# An antibody Fv against the strand face of a DUF2007 protein

The binder covered a face of β-strands and their connecting loops on a bacterial DUF2007 domain-containing protein. Arginines flanked a hydrophobic patch of leucine, phenylalanine and valine, with a small polar loop on one side and an acidic edge on the other.

Target sequence: MSDQEAAVAELERVGFRVVRRTSALVFLVHPEYPGLLVRVGTVFVVAERDGVEQARQRLETLDVETLLGRAKEQRTEPME

Starting Fv: VH: QVQLQQSAAELARPGASVKMSCKASGYTSTNYFMHWVKQRPGQGLEWIGYIDMFEGITEYNQNFKDKTTLTADKSSSTAYMQLNSLTSEDSAVYYCARDNILNRIDYWGQGTLVTVSA VL: DIVLTQSPASLAVSLGQRATISCRASESVIFNGKNFLNWFQQTPGQPPKLLIYGASNLESGVPARFSGSGSGTDFSLNIHPMEEDDTAMYFCQQLKNSPTTFGGGTKLEIK

Computed backbone of the complex, before any changes:
């Protein structure tokens, strides 16, 4: 199992769903975090919201709780 | 409003290279892929590849990997395509097209005509 | 690669009638329960314009006389009623697998 496959499996285990896959990238969303997009590349896992990076980790050291840290602080509803 | 503005038509000789641009406006370009598509006169659409505007990851159609180079400048929201070692087979209109990553290619540039002649 | 085969290659339809264009994929374009099959219109000298995404979802600003149906490998684009502005080339496109691929196109004209 590649590091990319392992990272995707861990994200799926905690409720992320794959919404798009290319040969280099896998994109996942989570129903509890509307607007959050997680991209799994060949080196990094990146959490982003509206194109702005929230967190970044290397594939081999993925810690989903830390990856979600800043994203968990944001509410699911639109800002005023 | 979303707009993809492509650079002007190119006239080039065989063996030369050309580099064209696609400037995105009206949206946050790092949320999208930029695809490039070739269309020869009176013919269908042929996918060249895409670039991820977020961090510049590319993927190429195998038929174009030795012909093309895709780059992007995130700060100016501009994608670039370079065609190398031009032949008459490269004479075509080249489109950039935005992919929302989730489910569709929704906007296209106006196209850049490349004409290769001796 | 996923090959998309469109039929017919050319179609002439009277004003007000129904035009139906077929797209068959060499393998399923379903990913995670959704069809990654899109339809584009292209008039001469213009870029393609998205009509339908996800097999059946009408893109914003596209007239309701356009509709898409099908799933998996067999898809149709319907235009009813046919209007003069609908004279164009039509392409299906799959976005499930790399390389993304297009159908060969269908030329639609007023009879």
């Amino acid at each position: 199992m590649s590091d990319q496959e392992a990272a995707v499996a861990e994200l799926e285990r905690v409720g992320f769903r794959v919404v798009r896959r290319t040969s280099a990238l896998v994109f996942l969303v989570h129903p509890e975090y509307p607007g959050l997009l997680v991209r799994v590349g060949t080196v990094f896992v990146v959490a982003e919201r509206d194109g702005v990076e929230q967190a970044r980790q290397r594939l081999e050291t993925l810690d989903v709780e830390t990856l979600l840290g800043r994203a968990k602080e944001q509410r699911t509803e639109p800002m005023e | 409003q979303v707009q993809l503005q492509q650079s002007a038509a190119e006239l080039a000789r065989p063996g030369a290279s050309v580099k064209m641009s696609c400037k995105a406006s009206g949206y946050t370009s790092t949320n999208y892929f930029m695809h490039w598509v070739k269309q020869r006169p009176g013919q269908g659409l042929e996918w060249i590849g895409y670039i991820d505007m977020f961090e510049g990851i590319t993927e190429y159609n195998q038929n174009f990997k030795d012909k093309t180079t895709l780059t992007a400048d995130k700060s100016s929201s501009t994608a670039y395509m370079q065609l190398n070692s031009l032949t008459s087979e490269d004479s075509a209109v080249y489109y950039c097209a935005r992919d929302n990553i989730l489910n569709r290619i929704d906007y296209w540039g106006q196209g850049t005509l490349v004409t290769v002649s001796a | 690669d996923i090959v998309l085969t469109q039929s017919p290659a050319s179609l002439a339809v009277s004003l007000g009638q129904r035009a139906t264009i077929s797209c068959r994929a060499s393998e399923s374009v379903i990913f995670n329960g959704k069809n990654f099959l899109n339809w584009f219109q292209q008039t001469p000298g213009q870029p393609p314009k998205l009509l339908i995404y996800g097999a059946s979802n009408l893109e914003s600003g596209v007239p309701a006389r356009f509709s898409g149906s099908g799933s998996g490998t067999d898809f149709s684009l319907n235009i009813h009623p046919m209007e003069e502005d609908d004279t164009a080339m039509y392409f299906c496109q799959q976005l499930k697998n790399s390389p993304t691929t297009f159908g060969g196109g269908t030329k639609l004209e007023i009879k």

All structures and binding effects described here came from computational prediction, not from laboratory measurement. Numbering is sequential along each chain, with no antibody scheme applied. Binder residues are marked heavy or light, and all others belong to the target. Each design added mutations, chosen by a script, to the running best.

## The arginines and the hydrophobic patch

Design 1 put glutamine in place of both heavy Thr28 and heavy Asp52, and tyrosine in place of heavy Asp99. The threonine had grazed target Asp50, while the aspartates had formed salt bridges with Arg39 and Arg20, respectively. Predicted binding was greatly reduced, and the complex could not be modelled reliably. Removing the negative charges that faced these arginines was a likely cause.

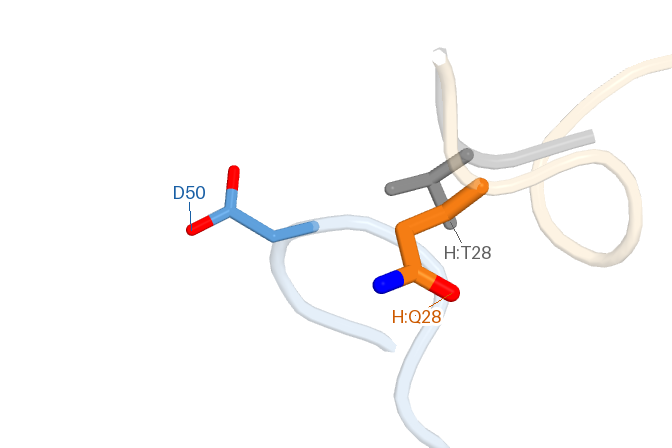
Glutamine in place of heavy Thr28, overlaid on the earlier pose near target Asp50, with the old side chain gray, the new one orange and the target blue. Dashes in these pictures mark polar contacts in a single prediction; only those that persist from model to model count as bonds in the text.

Design 2 carried leucine in place of heavy Phe54, aspartate in place of heavy Glu59 and valine in place of light Leu95. The phenylalanine had rested against target Arg39, Val46, Glu48 and Glu53, the glutamate had hydrogen-bonded to Ser23, and the leucine had touched Arg20. This design came out far behind in the prediction, without a dependable binding orientation. Each replacement was smaller, so several contacts may have slipped out of reach together.

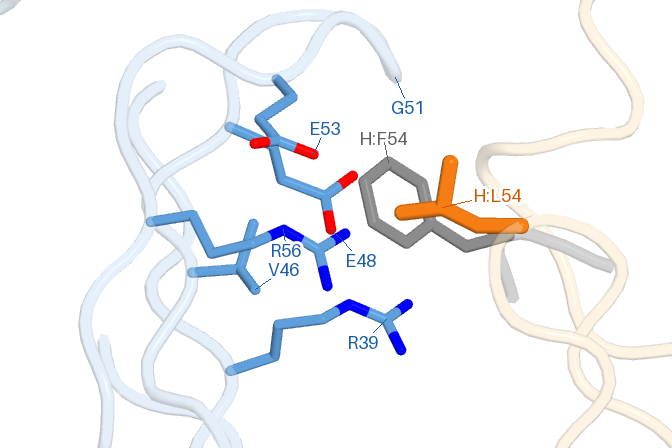
Leucine in place of heavy Phe54, overlaid on the earlier pose beside target Arg39, Val46, Glu48 and Glu53.

Design 3 had leucine in place of heavy Phe33, which had pressed against target Arg20, Thr22, Leu25 and Phe27. Predicted affinity increased, making this the running best. The leucine only brushed Arg20, Thr22 and Leu25. Heavy Phe54 exchanged Glu48 and Glu53 for Arg56, and heavy Asn31 lost its hydrogen bond to Gly51. These contacts did not explain the gain, although the ring may have crowded the interface.

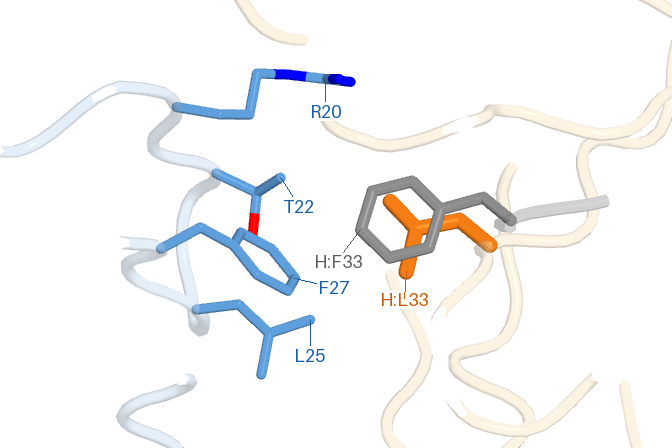
Leucine in place of heavy Phe33, with target Arg20, Thr22, Leu25 and Phe27.

Design 4 combined isoleucine in place of heavy Thr28, threonine in place of heavy Ile101 and methionine in place of light Leu95. Heavy Thr28 had grazed target Gly51, and the other two had lain against Arg20, with heavy Ile101 also bonding to it through the backbone and touching Phe27. The modelled interaction became much weaker, and no trustworthy complex emerged. A short polar side chain may have covered Phe27 poorly.

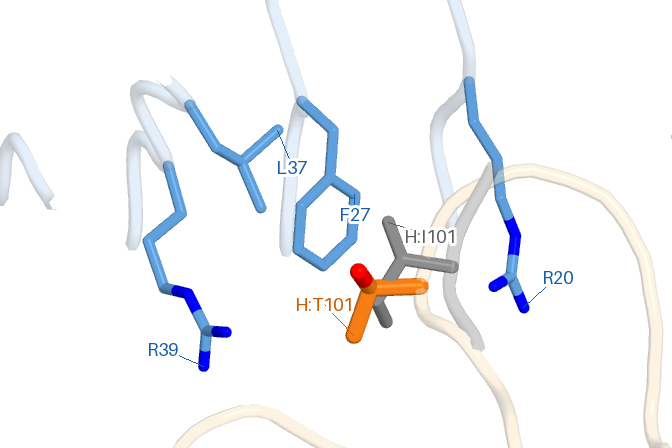
Threonine in place of heavy Ile101, with target Arg20, Phe27, Leu37 and Arg39.

Design 5 introduced asparagine in place of heavy Thr28, histidine in place of heavy Phe54 and methionine in place of light Phe31. The threonine had skimmed target Gly51, the heavy-chain ring had met Arg39, Val46 and Arg56, and the light-chain ring had covered Val18 through Arg20. Predicted affinity decreased sharply, leaving the binder's placement uncertain. Loss of a flat hydrophobic ring over the Val18 strand was one possible cause.

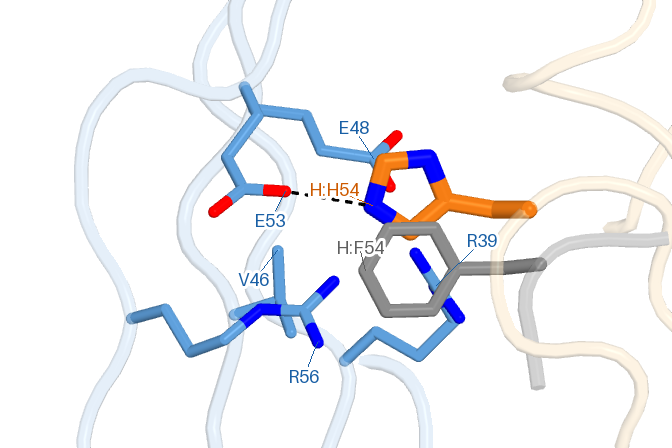
Histidine in place of heavy Phe54, with target Arg39, Val46 and Arg56.

Design 6 used lysine in place of heavy Tyr50, glutamate in place of heavy Asp99 and alanine in place of light Asn32. These had respectively hydrogen-bonded to target Thr22, paired with Arg20 and hydrogen-bonded to the Val18 backbone. The design fell far behind in the prediction and yielded no reliable structure. Alanine lacks a polar side chain, lysine may have been repelled by nearby arginines, and glutamate may have been too long for the salt bridge.

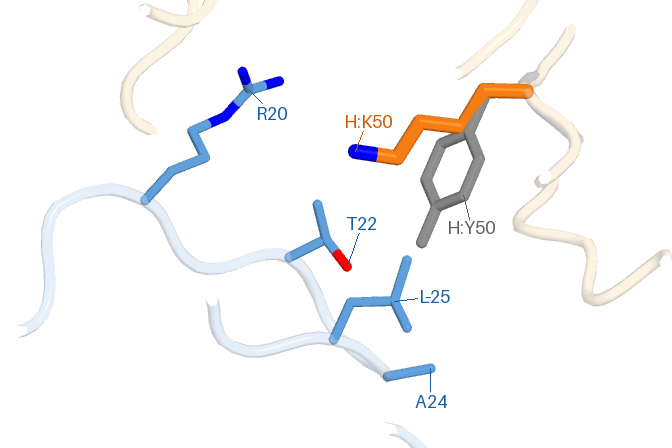
Lysine in place of heavy Tyr50, overlaid on the earlier pose beside target Arg20, Thr22, Ala24 and Leu25.

Design 7 put asparagine in place of heavy Asp52, tyrosine in place of light Phe31 and leucine in place of light Phe36. The aspartate had engaged target Leu25 and Arg39, light Phe31 had covered Val18 through Arg20, and light Phe36 had touched Arg20. Predicted binding was strongly reduced. The aspartate's salt bridge vanished, both light-chain positions let go of Arg20, and heavy Phe54 left Arg39 and Val46. New heavy-chain hydrogen bonds to Glu48 and Gly51 apparently could not offset the looser hold on the arginines.

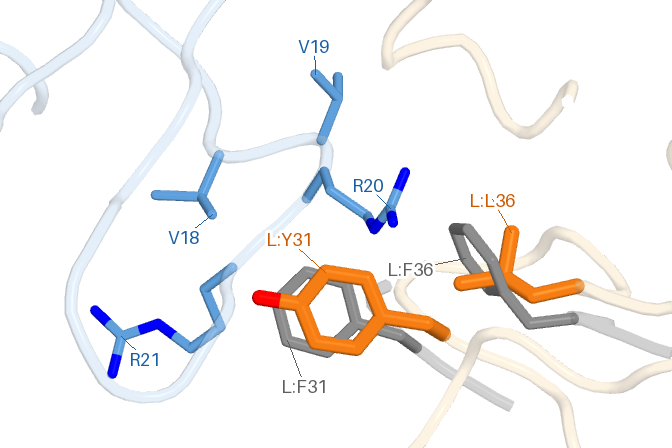
Tyrosine in place of light Phe31 and leucine in place of light Phe36, with target Val18 through Arg21.

## The polar loop and the acidic edge

Design 8 had isoleucine in place of heavy Leu33, proline in place of heavy Phe54 and tyrosine in place of heavy Glu59. The leucine had brushed target Arg20, Thr22 and Leu25, the phenylalanine had met Arg39, Val46 and Arg56, and the glutamate had hydrogen-bonded to Ser23. The modelled interaction got weaker. Isoleucine settled against Leu25, but proline reached only Arg39 and tyrosine touched Ser23 without bonding, losses that probably outweighed the added packing.

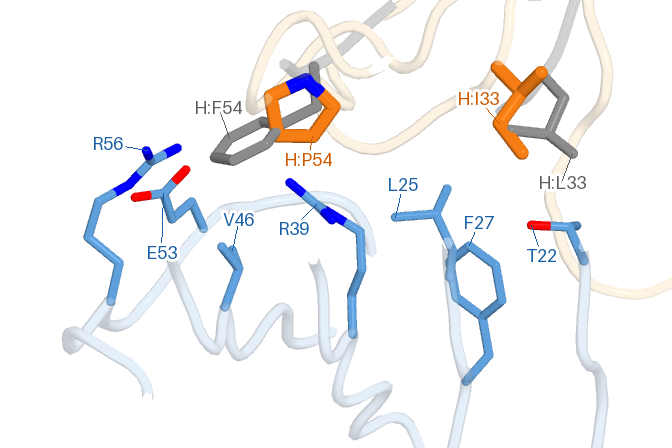
Proline in place of heavy Phe54 and isoleucine in place of heavy Leu33, with target Leu25, Arg39, Val46 and Arg56.

Design 9 carried tyrosine in place of heavy Thr30, arginine in place of heavy Asn31 and histidine in place of heavy Glu59. The originals had grazed target Glu48, touched Gly51 and hydrogen-bonded to Ser23, respectively. Predicted affinity decreased. Yet tyrosine reached Glu53, arginine formed a salt bridge with Glu48, histidine kept the Ser23 bond, and heavy Glu55 bonded to the Thr42 backbone. The contacts did not account for the result.

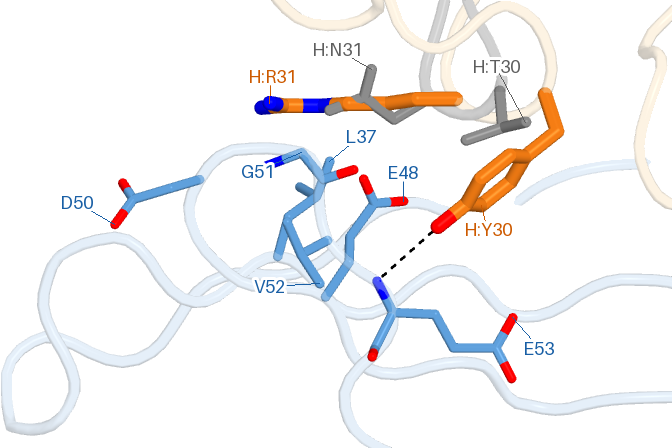
Arginine in place of heavy Asn31 and tyrosine in place of heavy Thr30, with target Glu48, Gly51 and Glu53.

Design 10 combined tyrosine in place of heavy Thr28, which had skimmed target Gly51, with serine in place of both heavy Asp52 and heavy Glu59, the partners of Arg39 and Ser23. It came out far behind in the prediction, with no credible bound arrangement. Short, neutral serines probably could not replace either the salt bridge or the long reach to the polar loop.

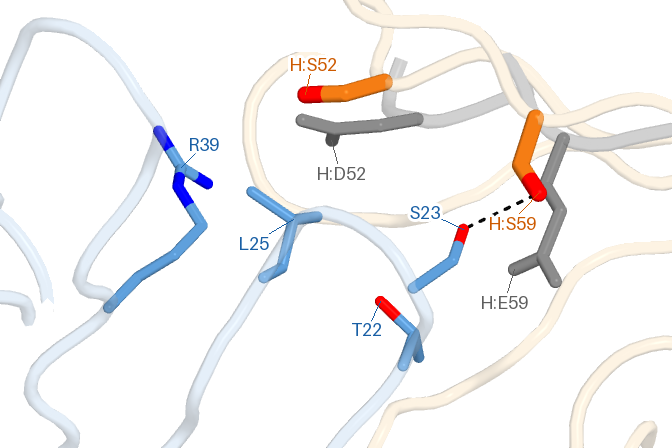
Serine in place of heavy Glu59 and heavy Asp52, with target Thr22, Ser23, Leu25 and Arg39.

Design 11 introduced serine in place of heavy Asn31, leucine in place of heavy Phe54 and methionine in place of heavy Ile101. The asparagine had touched target Gly51, the phenylalanine Arg39, Val46 and Arg56, and the isoleucine Arg20 and Phe27. Predicted binding was improved, and all three mutations were carried forward. Serine hydrogen-bonded to Glu48 and the Gly51 backbone, leucine retained Arg39 and Arg56, and methionine spanned Phe27 and Arg39. Arg39 also gained a bond to the heavy Thr30 backbone while losing its salt bridge with heavy Glu55. A compact hydroxyl at the acidic edge and a flexible side chain over the hydrophobic patch may both have helped.

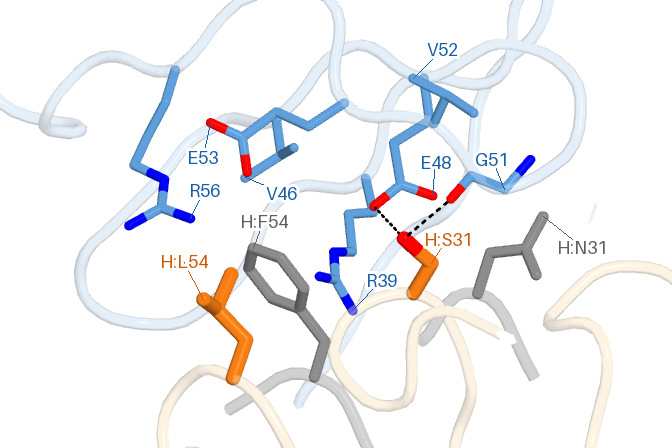
Leucine in place of heavy Phe54 and serine in place of heavy Asn31, with target Arg39, Glu48, Gly51 and Arg56.

## The centre of the sheet and its rim

Design 12 had only leucine in place of light Phe36, which had lain against target Arg20. Predicted binding was essentially unchanged, and the mutation was not kept. The new leucine made no lasting contact, light Leu95 left Arg20 and heavy Leu33 left Leu25. A new hydrogen bond from heavy Asn103 to Arg20 may have compensated.

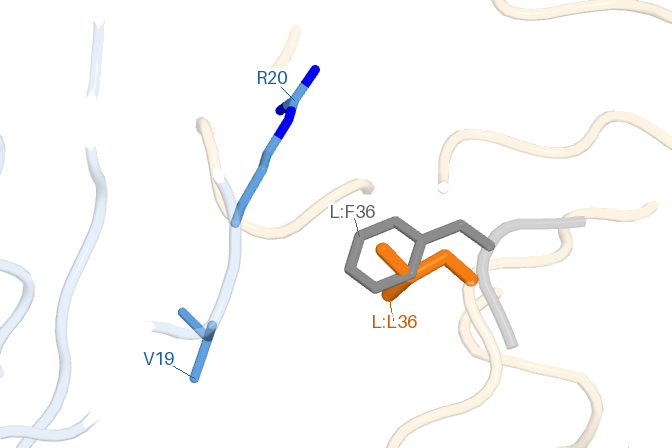
Leucine in place of light Phe36, with target Val19 and Arg20.

Design 13 put asparagine in place of heavy Thr28, aspartate in place of heavy Gly56 and arginine in place of heavy Met101. The threonine had grazed target Gly51, the glycine had lacked a stable partner, and the methionine had touched Phe27 and Arg39. The design came out ahead in the prediction and became the running best. Asparagine bonded to the Gly51 backbone, aspartate remained unengaged, and arginine lay across Phe27 and Leu37 to pair with Glu48. Heavy Glu55 regained Arg39, while heavy Thr30 lost it and heavy Glu59 loosened its hold on Ser23. The new polar contacts plausibly contributed, but no mutation was isolated.

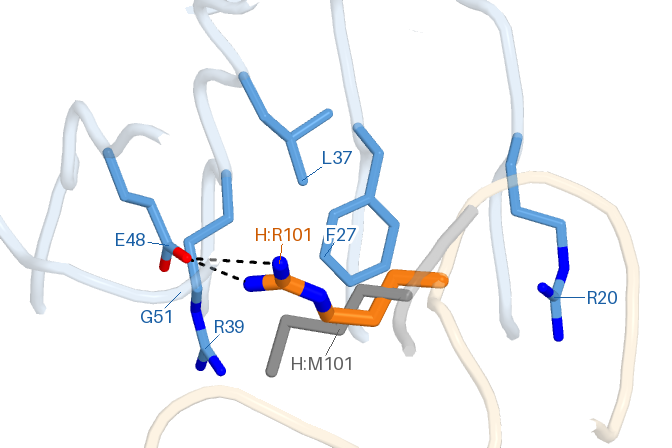
Arginine in place of heavy Met101, with target Phe27, Leu37, Arg39 and Glu48.

Design 14 used leucine in place of heavy Thr30, which by then had no persistent target contact. Predicted affinity stayed about level, so the running best kept threonine. Leucine merely brushed Arg39, probably burying too little surface to matter.

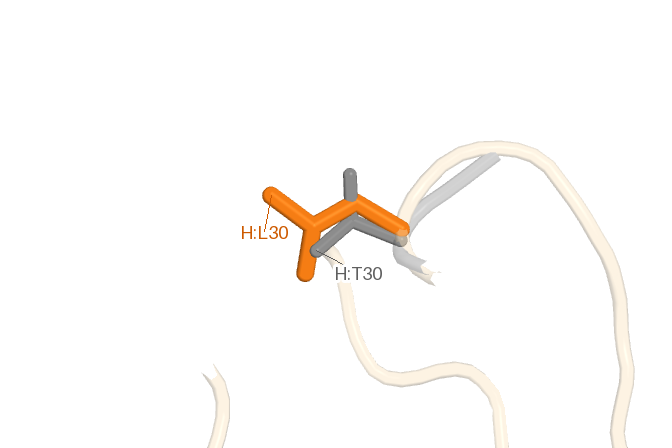
Leucine in place of heavy Thr30, with no target residue near enough to be drawn.

Design 15 carried valine in place of heavy Ser29, methionine in place of heavy Arg101 and asparagine in place of light Lys34. Only the arginine had steadily engaged the target, at Phe27, Leu37 and Glu48. The modelled interaction got stronger, and this became the running best. Methionine covered Phe27 and Arg39 while its backbone bonded to Arg20, asparagine grazed Arg17, and valine found no partner. Heavy Thr30 recovered its Arg39 bond and heavy Leu54 reached Phe44, although heavy Asn28 and heavy Glu55 lost their bonds to Gly51 and Arg39. Shedding positive charge opposite an arginine-rich surface may have helped, as may a change in loop shape.

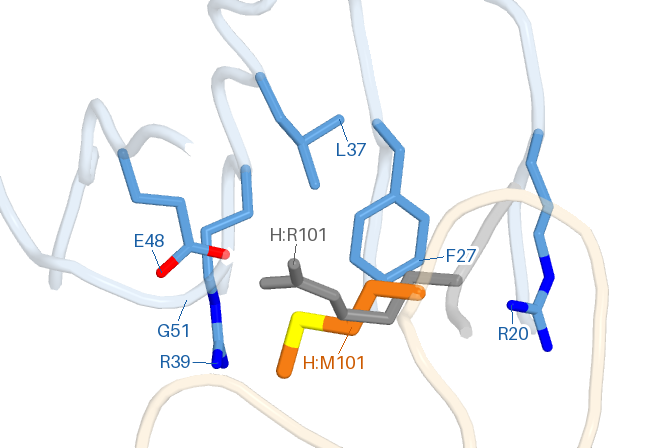
Methionine in place of heavy Arg101, with target Arg20, Phe27, Arg39 and Glu48.

## The flanks of the arginines

Design 16 introduced glutamate in place of both heavy Thr30 and light Phe31, and tyrosine in place of heavy Asp52. Both heavy-chain residues had bonded to target Arg39, and the phenylalanine had covered Val18 through Arg21. Predicted affinity decreased steeply. Heavy Glu30 kept the backbone bond and paired with Arg56, but sat near the like-charged Glu53. Tyrosine held Arg39 by a hydrogen bond, light Glu31 only skimmed Val19, and light Leu95 left Arg20. Repulsion, the lost aspartate salt bridge and the uncovered strand could all have contributed.

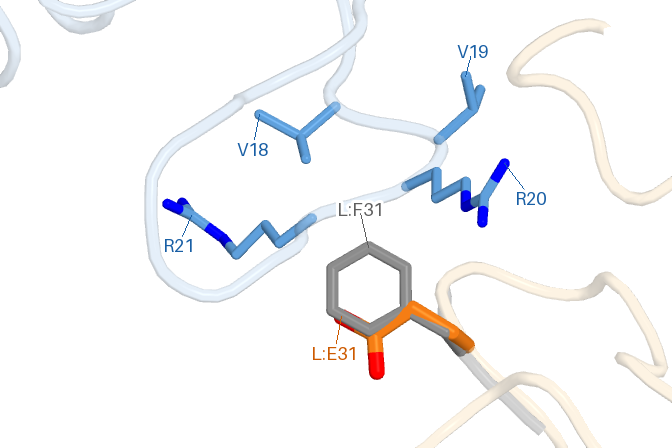
Glutamate in place of light Phe31, with target Val18 through Arg21.

Design 17 had asparagine in place of heavy Ser31, tyrosine in place of heavy Arg104 and phenylalanine in place of light Leu95. The serine had hydrogen-bonded to target Glu48 and Gly51, the arginine had made no stable contact, and the leucine had touched Arg20. Predicted binding was reduced. Asparagine held Gly51 but not Glu48, and neither new ring engaged the target, so the lost Glu48 bond was a plausible contributor.

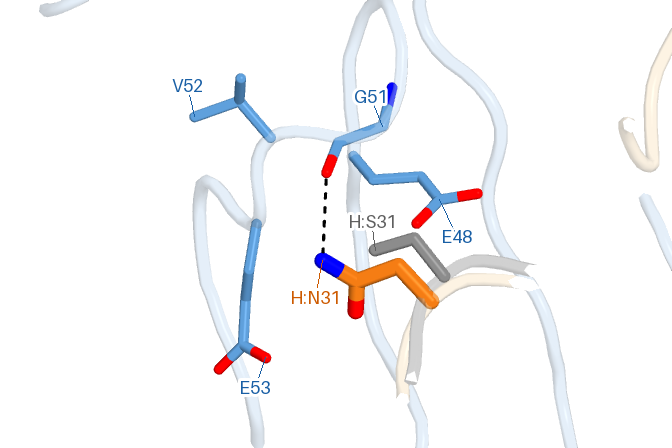
Asparagine in place of heavy Ser31, with target Glu48, Gly51, Val52 and Glu53.

Design 18 combined glutamine in place of heavy Asn103, histidine in place of light Phe36 and glycine in place of light Leu95. All had touched target Arg20, the asparagine only faintly. The design came out about even in the prediction and was not adopted. Glutamine and histidine lay against Arg20, and histidine bonded to the Val19 backbone, perhaps balancing the contact that glycine gave up.

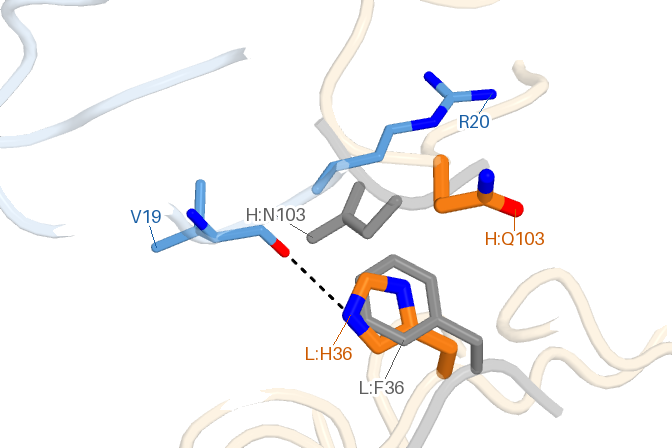
Histidine in place of light Phe36 and glutamine in place of heavy Asn103, with target Val19 and Arg20.

## The whole interface

Design 15 was the best overall, with a confidently modelled interface and predicted binding far above that of the starting Fv. It had acquired heavy-chain Asn28, Val29, Ser31, Leu33, Leu54, Asp56 and Met101, together with light Asn34.

Final Fv: VH: QVQLQQSAAELARPGASVKMSCKASGYNVTSYLMHWVKQRPGQGLEWIGYIDMLEDITEYNQNFKDKTTLTADKSSSTAYMQLNSLTSEDSAVYYCARDNMLNRIDYWGQGTLVTVSA VL: DIVLTQSPASLAVSLGQRATISCRASESVIFNGNNFLNWFQQTPGQPPKLLIYGASNLESGVPARFSGSGSGTDFSLNIHPMEEDDTAMYFCQQLKNSPTTFGGGTKLEIK

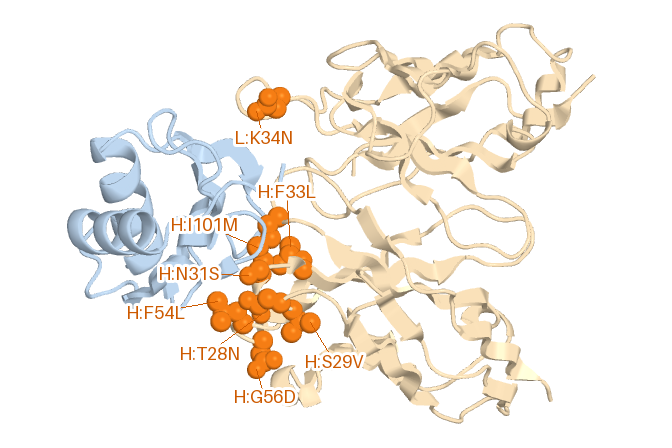
The final complex, with the target pale blue, the binder pale orange and side chains that differ from the start as orange spheres.

The predictions favored a binder that met the target's arginines with short acidic side chains, heavy Asp52 at Arg39 and heavy Asp99 at Arg20, and laid light Phe31 along the strand from Val18 to Arg21. Every design altering one of these fell far behind in the prediction, although always alongside other mutations. Over the hydrophobic surface, they favored nonaromatic, nonpolar side chains: heavy Leu33 at Leu25, heavy Leu54 at Phe44 and Arg39, and heavy Met101 across Phe27 and Arg39. Only heavy Leu33 had its predicted benefit shown in isolation.

Around the rim, the favored design placed hydrogen-bonding groups: heavy Ser31 at Glu48 and Gly51, heavy Tyr50 at Thr22, heavy Glu59 at Ser23, heavy Glu55 along the backbone from Thr42 to Phe44, and light Asn32 at Val18. Light Phe36 and heavy Thr30 each tolerated leucine. The predictions argued against neutralizing or lengthening the paired aspartates, replacing light Phe31 or heavy Glu59, and keeping a bulky ring at heavy position 33. Added contacts alone did not reliably strengthen the modelled interaction.